The target's only tryptophan lies in the site described here, among short strands and loops. The target is a lipoyl-binding domain-containing protein from Chloroflexota, possibly just one domain of it, and the binder was an antibody Fv. All structures and binding effects were computed, and none was measured.

Target sequence: MRVPVEMPRLGYDTEVGKIGNWTAKVGDTVTAGQPIGELETEKATVEFESPAAGTLVEIVHPAGAEVAVGTVIAFVEDGK

Starting design: VH: EVQLQQSGTVLARPGTSVKMSCKASGYIFTNSDAHWVKQRPGQGLEWIGSILAEVGLTNYKQKFKGKAKLTAVTSASTAYMEVNSLTNEDSAVYYCTRRDPVTLDEYWGQGTLVTVSA VL: DIQMTQTTSSLSASLGDRVTIGCRASQDIRNLLNWYQQKPDGAVRLLIYYADNLESGVPSRFSGSGSGTHFSLTISNLEQEDIGTYFCHQGFEYPLTFGSGTKLEIK

Predicted structure:
Amino acid sequence: MRVPVEMPRLGYDTEVGKIGNWTAKVGDTVTAGQPIGELETEKATVEFESPAAGTLVEIVHPAGAEVAVGTVIAFVEDGK
Amino acid sequence: EVQLQQSGTVLARPGTSVKMSCKASGYIFTNSDAHWVKQRPGQGLEWIGSILAEVGLTNYKQKFKGKAKLTAVTSASTAYMEVNSLTNEDSAVYYCTRRDPVTLDEYWGQGTLVTVSA
Amino acid sequence: DIQMTQTTSSLSASLGDRVTIGCRASQDIRNLLNWYQQKPDGAVRLLIYYADNLESGVPSRFSGSGSGTHFSLTISNLEQEDIGTYFCHQGFEYPLTFGSGTKLEIK
Repeated sequence: MRVPVEMPRLGYDTEVGKIGNWTAKVGDTVTAGQPIGELETEKATVEFESPAAGTLVEIVHPAGAEVAVGTVIAFVEDGK
Repeated sequence: EVQLQQSGTVLARPGTSVKMSCKASGYIFTNSDAHWVKQRPGQGLEWIGSILAEVGLTNYKQKFKGKAKLTAVTSASTAYMEVNSLTNEDSAVYYCTRRDPVTLDEYWGQGTLVTVSA
Repeated sequence: DIQMTQTTSSLSASLGDRVTIGCRASQDIRNLLNWYQQKPDGAVRLLIYYADNLESGVPSRFSGSGSGTHFSLTISNLEQEDIGTYFCHQGFEYPLTFGSGTKLEIK
């Protein structure tokens, strides 16, 4: 089944996130908790992780995109 | 079936503004962002920016910040682009495009021709 | 910004030919490379996404390959309807960018 990867909330009053980089590519096998990209913040670059083990099958928003927290930004197919 | 219908040809004078539309049918527009692409006569395709219509969040190519303004009316399934301070360099066909992130299908409007002349 | 280079600006081929159009990215874009067809009337459609995936409704004579910085589009068994201009496009990083296009003509 296709597991959504959502733009995470990085605490406090943050309602928008910016994707800084995708470190995985479509077709990669990933593990749960594996870093698959990076978010840009005012102070630091923060990794975000796959929520499931499987195959990264879709990147919805490219690096440089600003999107709302909770927006689906990728899909991982876990085969279940 | 999804279709993107764009507004008609515009003949404009330098220094004025144009606002063009892109209406989606057969699909809920707010489920994906809309992208705008410029093509000058005899030239290639140039990305302008995107809008995530549900929240109105925009991303622009730097050269178009302040030049183009993207908006959307979700209840009408319509995205808009306004281009201000028109010059001859703004004469182009402008496309809207959208991709369903679940089905991966991608749709393009037919384009809006804008001609700027004195 | 990521520059997409298509060194061949036009190509003339015969019906039934196999043609290959190349595209190079100025940096690693993983496999986030699309191919688009623009028909002579201006209509644009997606052909290939993620370097080698065929879009729904696109004939199987179209195929894509490559990863990282070097990519190609192949059209086997060329048909009259394949006349148009072909653009590569990177979806890896904003601003999104296109190649300059390769115009395909049937002689």

Numbering is sequential along each chain. Binder residues are marked heavy or light.

Step 1 changed heavy Leu104 to Asn, light Phe92 to Tyr and light Tyr94 to Glu. The leucine had rested against target Glu58, both aromatics had made backbone hydrogen bonds with target Ala63, and the tyrosine had covered target Pro62, Gly64 and Ala65. The starting design was predicted to remain much the better binder. The variant had no reliable pose, perhaps because polar groups replaced nonpolar packing.

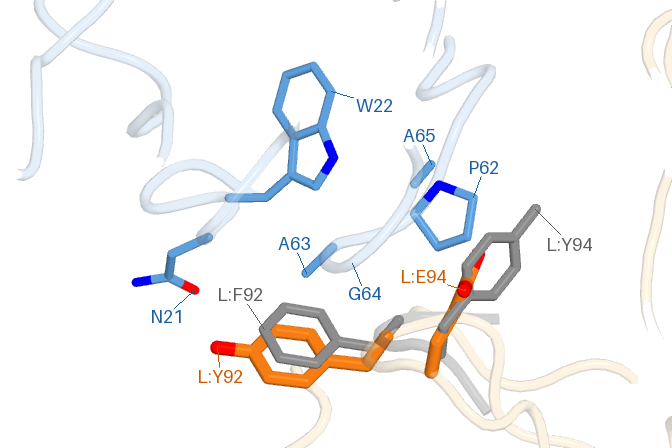
Light Tyr94 to Glu and Phe92 to Tyr, overlaid on the earlier pose near target Pro62 to Ala65, with old side chains gray, new ones orange and target residues blue. Each close-up shows one of several predicted models, with close polar atoms joined by dashes; a bond that most other predictions lack is treated as absent in the text.

Step 2 changed only light Tyr94 to Leu, in CDR-L3 over the target's Pro62 to Ala65 turn. So edited, the binder was expected to bind far less strongly. It could not be placed with confidence, suggesting that these small target residues need a flat ring more than hydrophobicity alone.

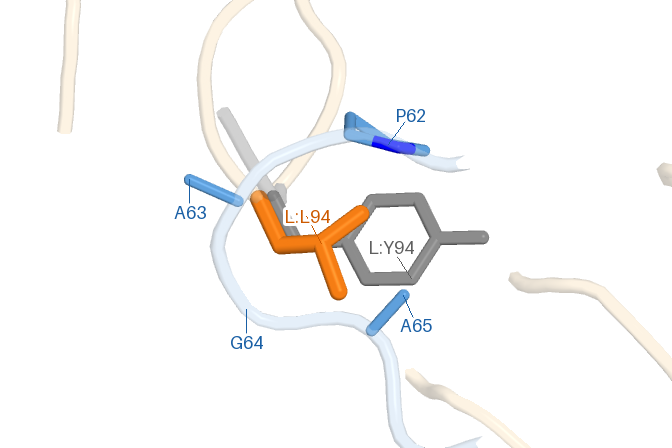
Light Tyr94 to Leu, overlaid on the earlier pose beside target Pro62 to Ala65.

Step 3 changed heavy Asp33 to Ala in CDR-H1, where the aspartate had only grazed target His61. The computed result was far weaker binding. No dependable pose emerged. So faint a contact does not explain this, though the carboxylate may have complemented the histidine or supported the binder's loops.

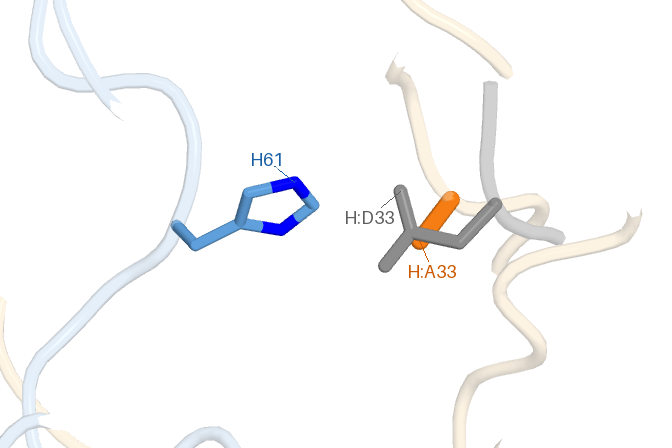
Heavy Asp33 to Ala beside target His61.

Step 4 combined heavy Leu52 to Val, light Tyr50 to Phe and light Tyr94 to Ile. The leucine had brushed target Ala68 and Thr71. Light Tyr50 had packed against target Val26 and Glu58, hydrogen bonding to Glu58 and the Ile59 backbone, while light Tyr94 had covered the turn. The prediction was that these swaps greatly weakened binding. The pose became uncertain. Losing the light Tyr50 hydroxyl may have hurt, but losing the ring at light 94 could have sufficed.

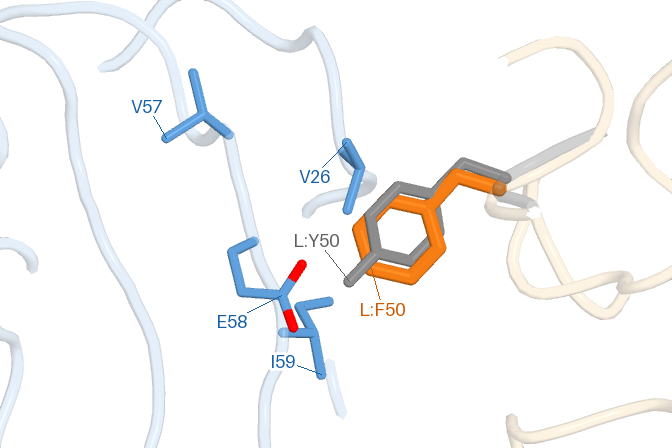
Light Tyr50 to Phe, overlaid on the earlier pose near target Val26, Glu58 and Ile59.

Step 5 changed heavy Leu57 to Tyr, light Arg30 to Val and light Glu93 to Leu. The leucine had lain against target Val16, Glu66 and Val67, the arginine had bonded to the target Trp22 backbone and touched Lys25, and the glutamate had met target Ala63. The starting design was modelled as the better binder by a wide margin. No convincing complex formed, possibly through crowding at heavy 57 or loss of the arginine's bond.

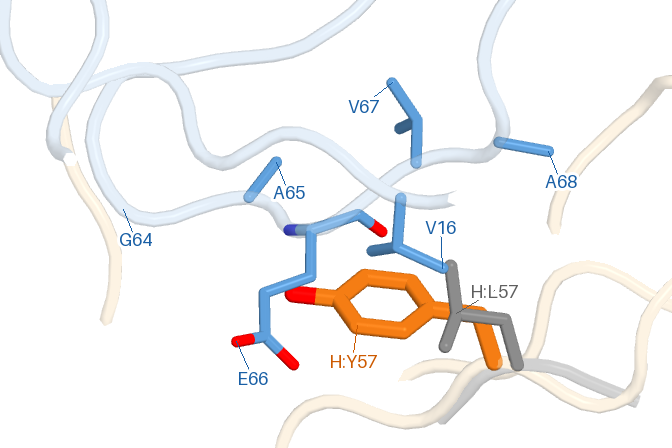
Heavy Leu57 to Tyr, overlaid on the earlier pose near target Val16, Glu66 and Val67.

Step 6 changed heavy Leu57 to Val, heavy Val102 to Leu and heavy Leu104 to Ile. These had respectively met target Val16, Glu66 and Val67, skimmed target Arg2, and leaned on target Glu58. The edited binder was predicted to bind more strongly, and it became the best design so far. Heavy Val57 kept only target Glu66, heavy Ile104 stayed on Glu58, and heavy Leu102 reached Phe75, while light Asn31 left target Lys25. Nonpolar contact with the phenylalanine plausibly helped, though no swap was isolated.

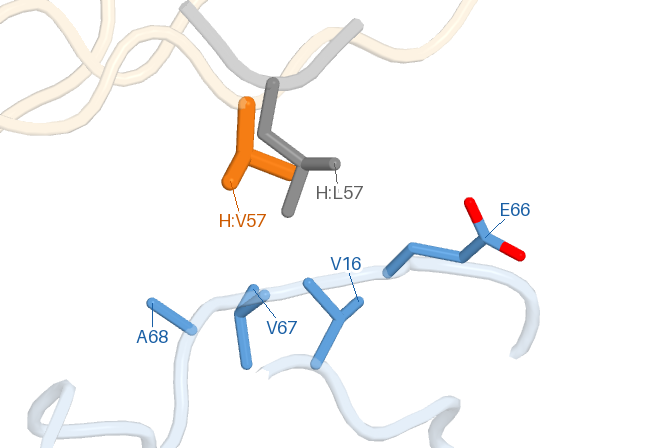
Heavy Leu57 to Val near target Val16, Glu66 and Val67.

Step 7 changed heavy Val57 to Asn, heavy Asn59 to Arg and light Leu96 to Phe. The valine had touched target Glu66, the asparagine had packed against target Ala65 and Glu66 and bonded to the latter's backbone, and the leucine had grazed target Pro62. The calculation gave much weaker binding. There was no trustworthy pose. Arginine might seem suited to a nearby glutamate, but was perhaps too long to keep the backbone bond.

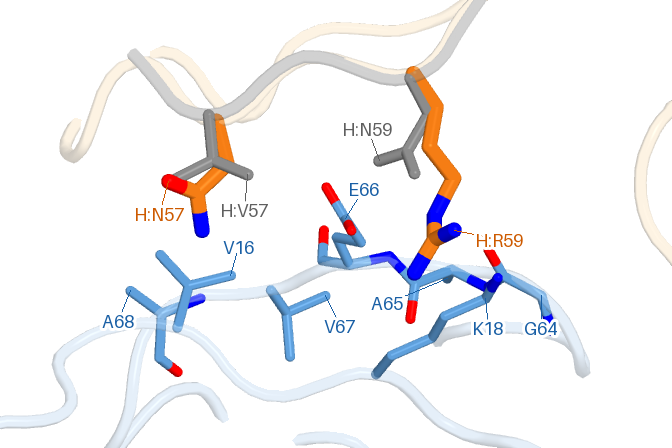
Heavy Asn59 to Arg and Val57 to Asn, overlaid on the earlier pose near target Ala65 and Glu66.

Step 8 changed heavy Leu52 to Phe, heavy Asn59 to Phe and light Leu96 to Phe. The old residues had contacted target Thr71, the Ala65 and Glu66 strand, and, faintly, Pro62. These swaps were expected to weaken binding sharply. Placement was again unreliable. The rings may have crowded the interface, and phenylalanine cannot supply an amide's hydrogen bond.

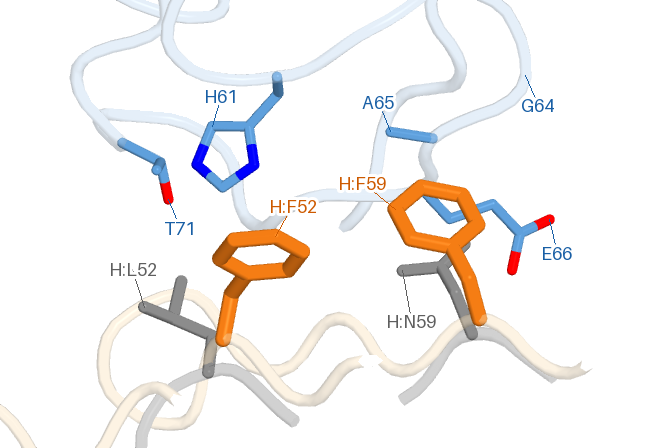
Heavy Leu52 to Phe and Asn59 to Phe, overlaid on the earlier pose near target His61, Glu66 and Thr71.

Step 9 changed heavy Val57 to Ala, light Arg30 to Leu and light Glu93 to Leu, at contacts with target Glu66, Trp22 and Lys25, and Ala63 respectively. The best design so far was predicted to stay the better binder. Light Leu30 packed against target Trp22 and Lys25 without the backbone bond, light Leu93 kept Ala63, and heavy Ala57 hardly reached Glu66. Heavy Val55 lost target Ala68 and heavy Pro101 lost Val60. These losses apparently outweighed a new hydrogen bond from heavy Asp33 to target His61 and light Asn31's return to Lys25.

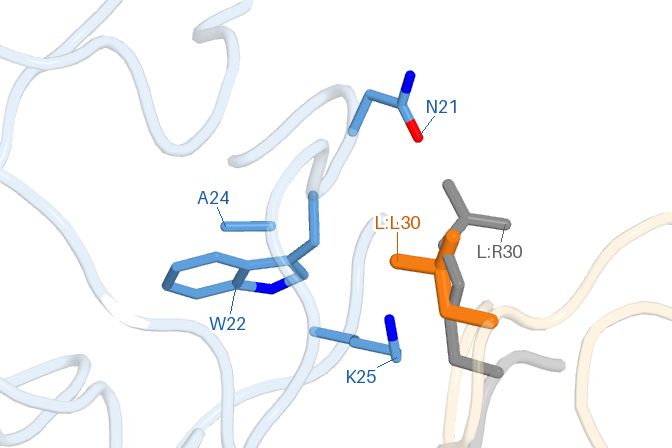
Light Arg30 to Leu beside target Trp22 and Lys25.

Step 10 changed light Tyr50 to Arg, light Phe92 to Tyr and light Leu96 to Phe. The tyrosine had covered target Val26 and Glu58, the phenylalanine had bonded backbone to backbone with Ala63, and the leucine had brushed Pro62. This version was modelled to bind far less strongly. Light Arg50 formed a salt bridge with target Glu58, light Phe96 packed against Pro62, and heavy Val57 gained Val67. However, light 92 lost its bond, light Asn31 lost its bond to the target Val26 backbone, and heavy Ile104 left Glu58. The added charge pair seemingly could not compensate.

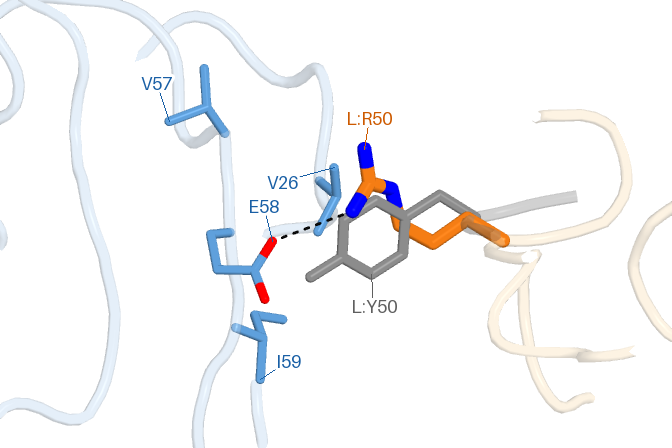
Light Tyr50 to Arg near target Val26, Glu58 and Ile59.

Step 11 changed heavy Leu52 to Ile, heavy Pro101 to Ile and heavy Leu102 to Thr, which had touched target Thr71, Val60 and Phe75 respectively. Tighter binding was computed, making this the best design so far. Heavy Ile52 now met target His61 and Val67. Heavy Ile101 covered both Val60 and Phe75 and made a backbone hydrogen bond to target Arg2, which heavy Thr102 only skimmed. Replacing proline probably let CDR-H3 settle onto this nonpolar patch, although the credit cannot be divided.

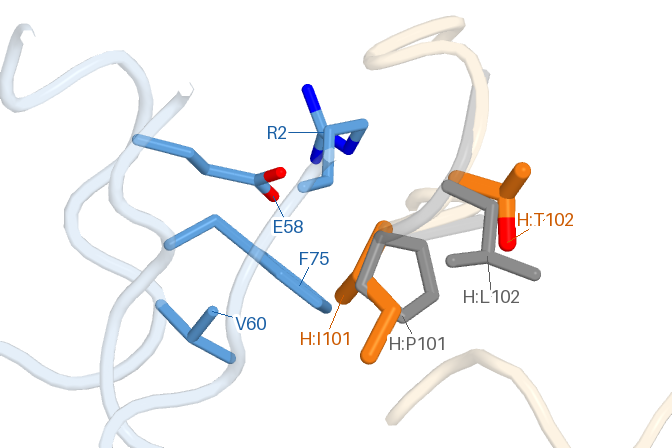
Heavy Pro101 to Ile and Leu102 to Thr near target Arg2, Val60 and Phe75.

Step 12 changed light Glu93 to Arg, where the glutamate had rested on target Ala63. The swap was predicted to strengthen binding and was carried forward. The arginine kept that contact and added hydrogen bonds to target Asn21 and the Gly20 backbone. Its length and hydrogen bond donors likely explain the gain.

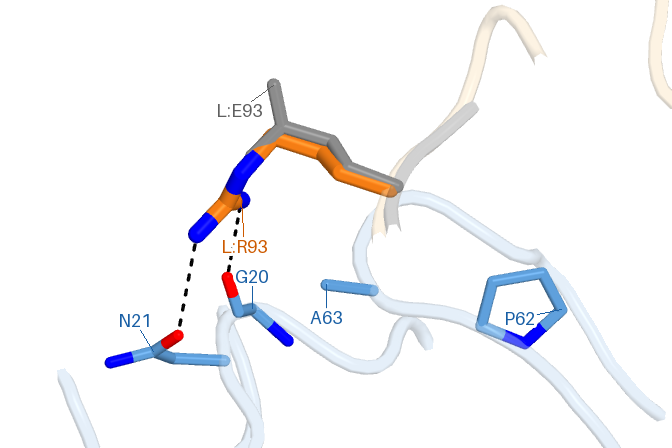
Light Glu93 to Arg near target Gly20, Asn21 and Ala63.

Step 13 changed heavy Asn59 to Thr, light Arg93 to Tyr and light Tyr94 to His. These had bonded to the target Glu66 backbone, reached Gly20 and Asn21, and covered the turn, respectively. The best design so far was expected to remain far ahead. The variant found no secure pose, perhaps because several anchors were disturbed together.

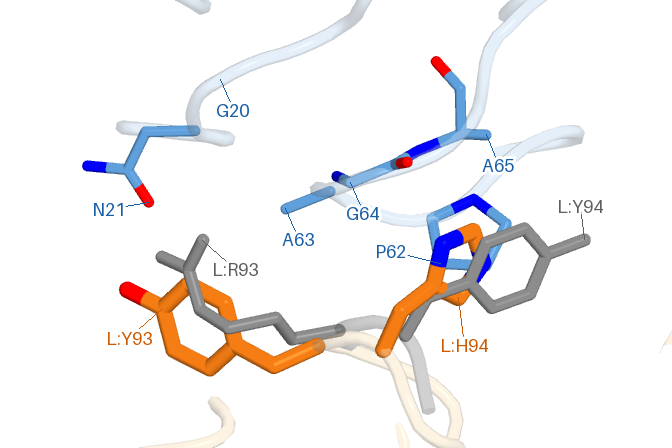
Light Tyr94 to His and Arg93 to Tyr, overlaid on the earlier pose near target Gly20, Asn21 and Pro62 to Ala65.

Step 14 changed heavy Arg99 to His, heavy Ile104 to Lys and light Arg93 to Tyr. Heavy Arg99 had formed a salt bridge with target Glu58 and bonded to the Ile59 backbone, the isoleucine had flanked Glu58, and light Arg93 had held Gly20 and Asn21. Binding was predicted to be much less strong. The pose was unresolved. Histidine, shorter and mostly neutral, probably could not sustain the salt bridge, though the other swaps may share responsibility.

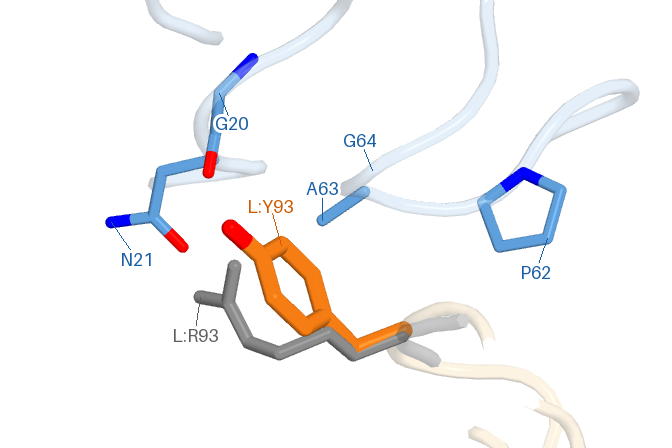
Light Arg93 to Tyr, overlaid on the earlier pose near target Gly20, Asn21 and Ala63.

Step 15 changed light Phe92 to Ile, at the backbone bond with target Ala63. The calculation showed far weaker binding. The bond survived, so the contacts leave the loss unexplained. The phenyl ring may have helped shape CDR-L3.

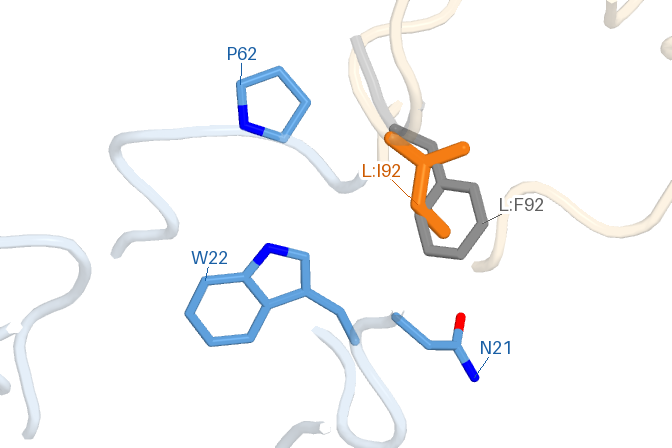
Light Phe92 to Ile near target Asn21, Trp22 and Pro62.

Step 16 changed light Tyr94 to Arg over target Pro62 to Ala65. This swap was predicted to weaken binding greatly. No credible pose remained. A flexible, charged side chain presumably covered the turn poorly, consistent with every other replacement tried there.

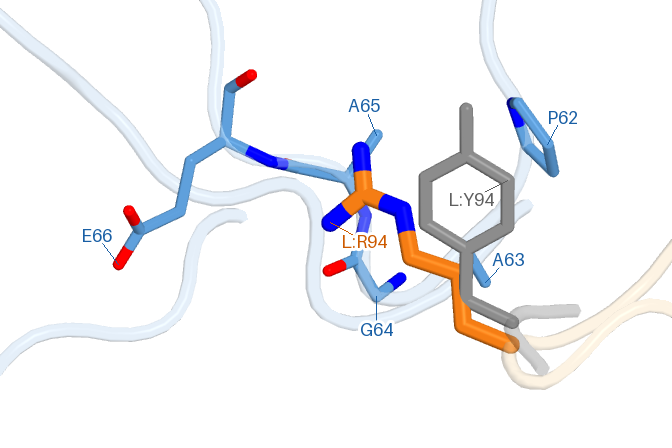
Light Tyr94 to Arg, overlaid on the earlier pose near target Pro62 to Glu66.

The best design overall came from step 12, carrying heavy Ile52, Val57, Ile101, Thr102 and Ile104 and light Arg93. It had a confidently modelled interface and was predicted to bind far better than the start.

Final design: VH: EVQLQQSGTVLARPGTSVKMSCKASGYIFTNSDAHWVKQRPGQGLEWIGSIIAEVGVTNYKQKFKGKAKLTAVTSASTAYMEVNSLTNEDSAVYYCTRRDITTIDEYWGQGTLVTVSA VL: DIQMTQTTSSLSASLGDRVTIGCRASQDIRNLLNWYQQKPDGAVRLLIYYADNLESGVPSRFSGSGSGTHFSLTISNLEQEDIGTYFCHQGFRYPLTFGSGTKLEIK

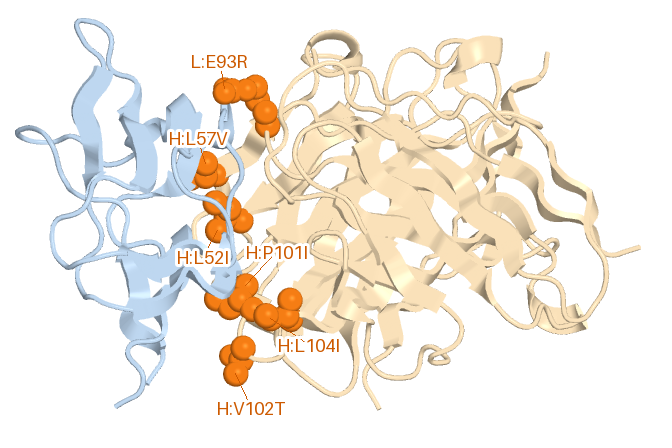
The final complex, with the target pale blue, the binder pale orange and side chains that differ from the start as orange spheres.

Against this target, the predictions favored a CDR-L3 fitted to the Pro62 to Ala65 turn, with phenylalanine at light 92, tyrosine at light 94, and arginine at light 93 reaching target Gly20 and Asn21. They also favored keeping heavy Asp33 near target His61. With less certainty, since these positions changed only in groups, they favored branched aliphatic residues at heavy 52, 57, 101 and 104, with heavy 101 covering target Val60 and Phe75. The same caution applies to heavy Arg99 and light Tyr50 around target Glu58, and to heavy Asn59 and light Arg30 as partners for the target's backbone. The predictions argued against replacing light Phe92, light Tyr94 or heavy Asp33, and against combinations that put bulky rings into CDR-H2 or at light 96, or that traded backbone hydrogen bonds for extra packing or charge.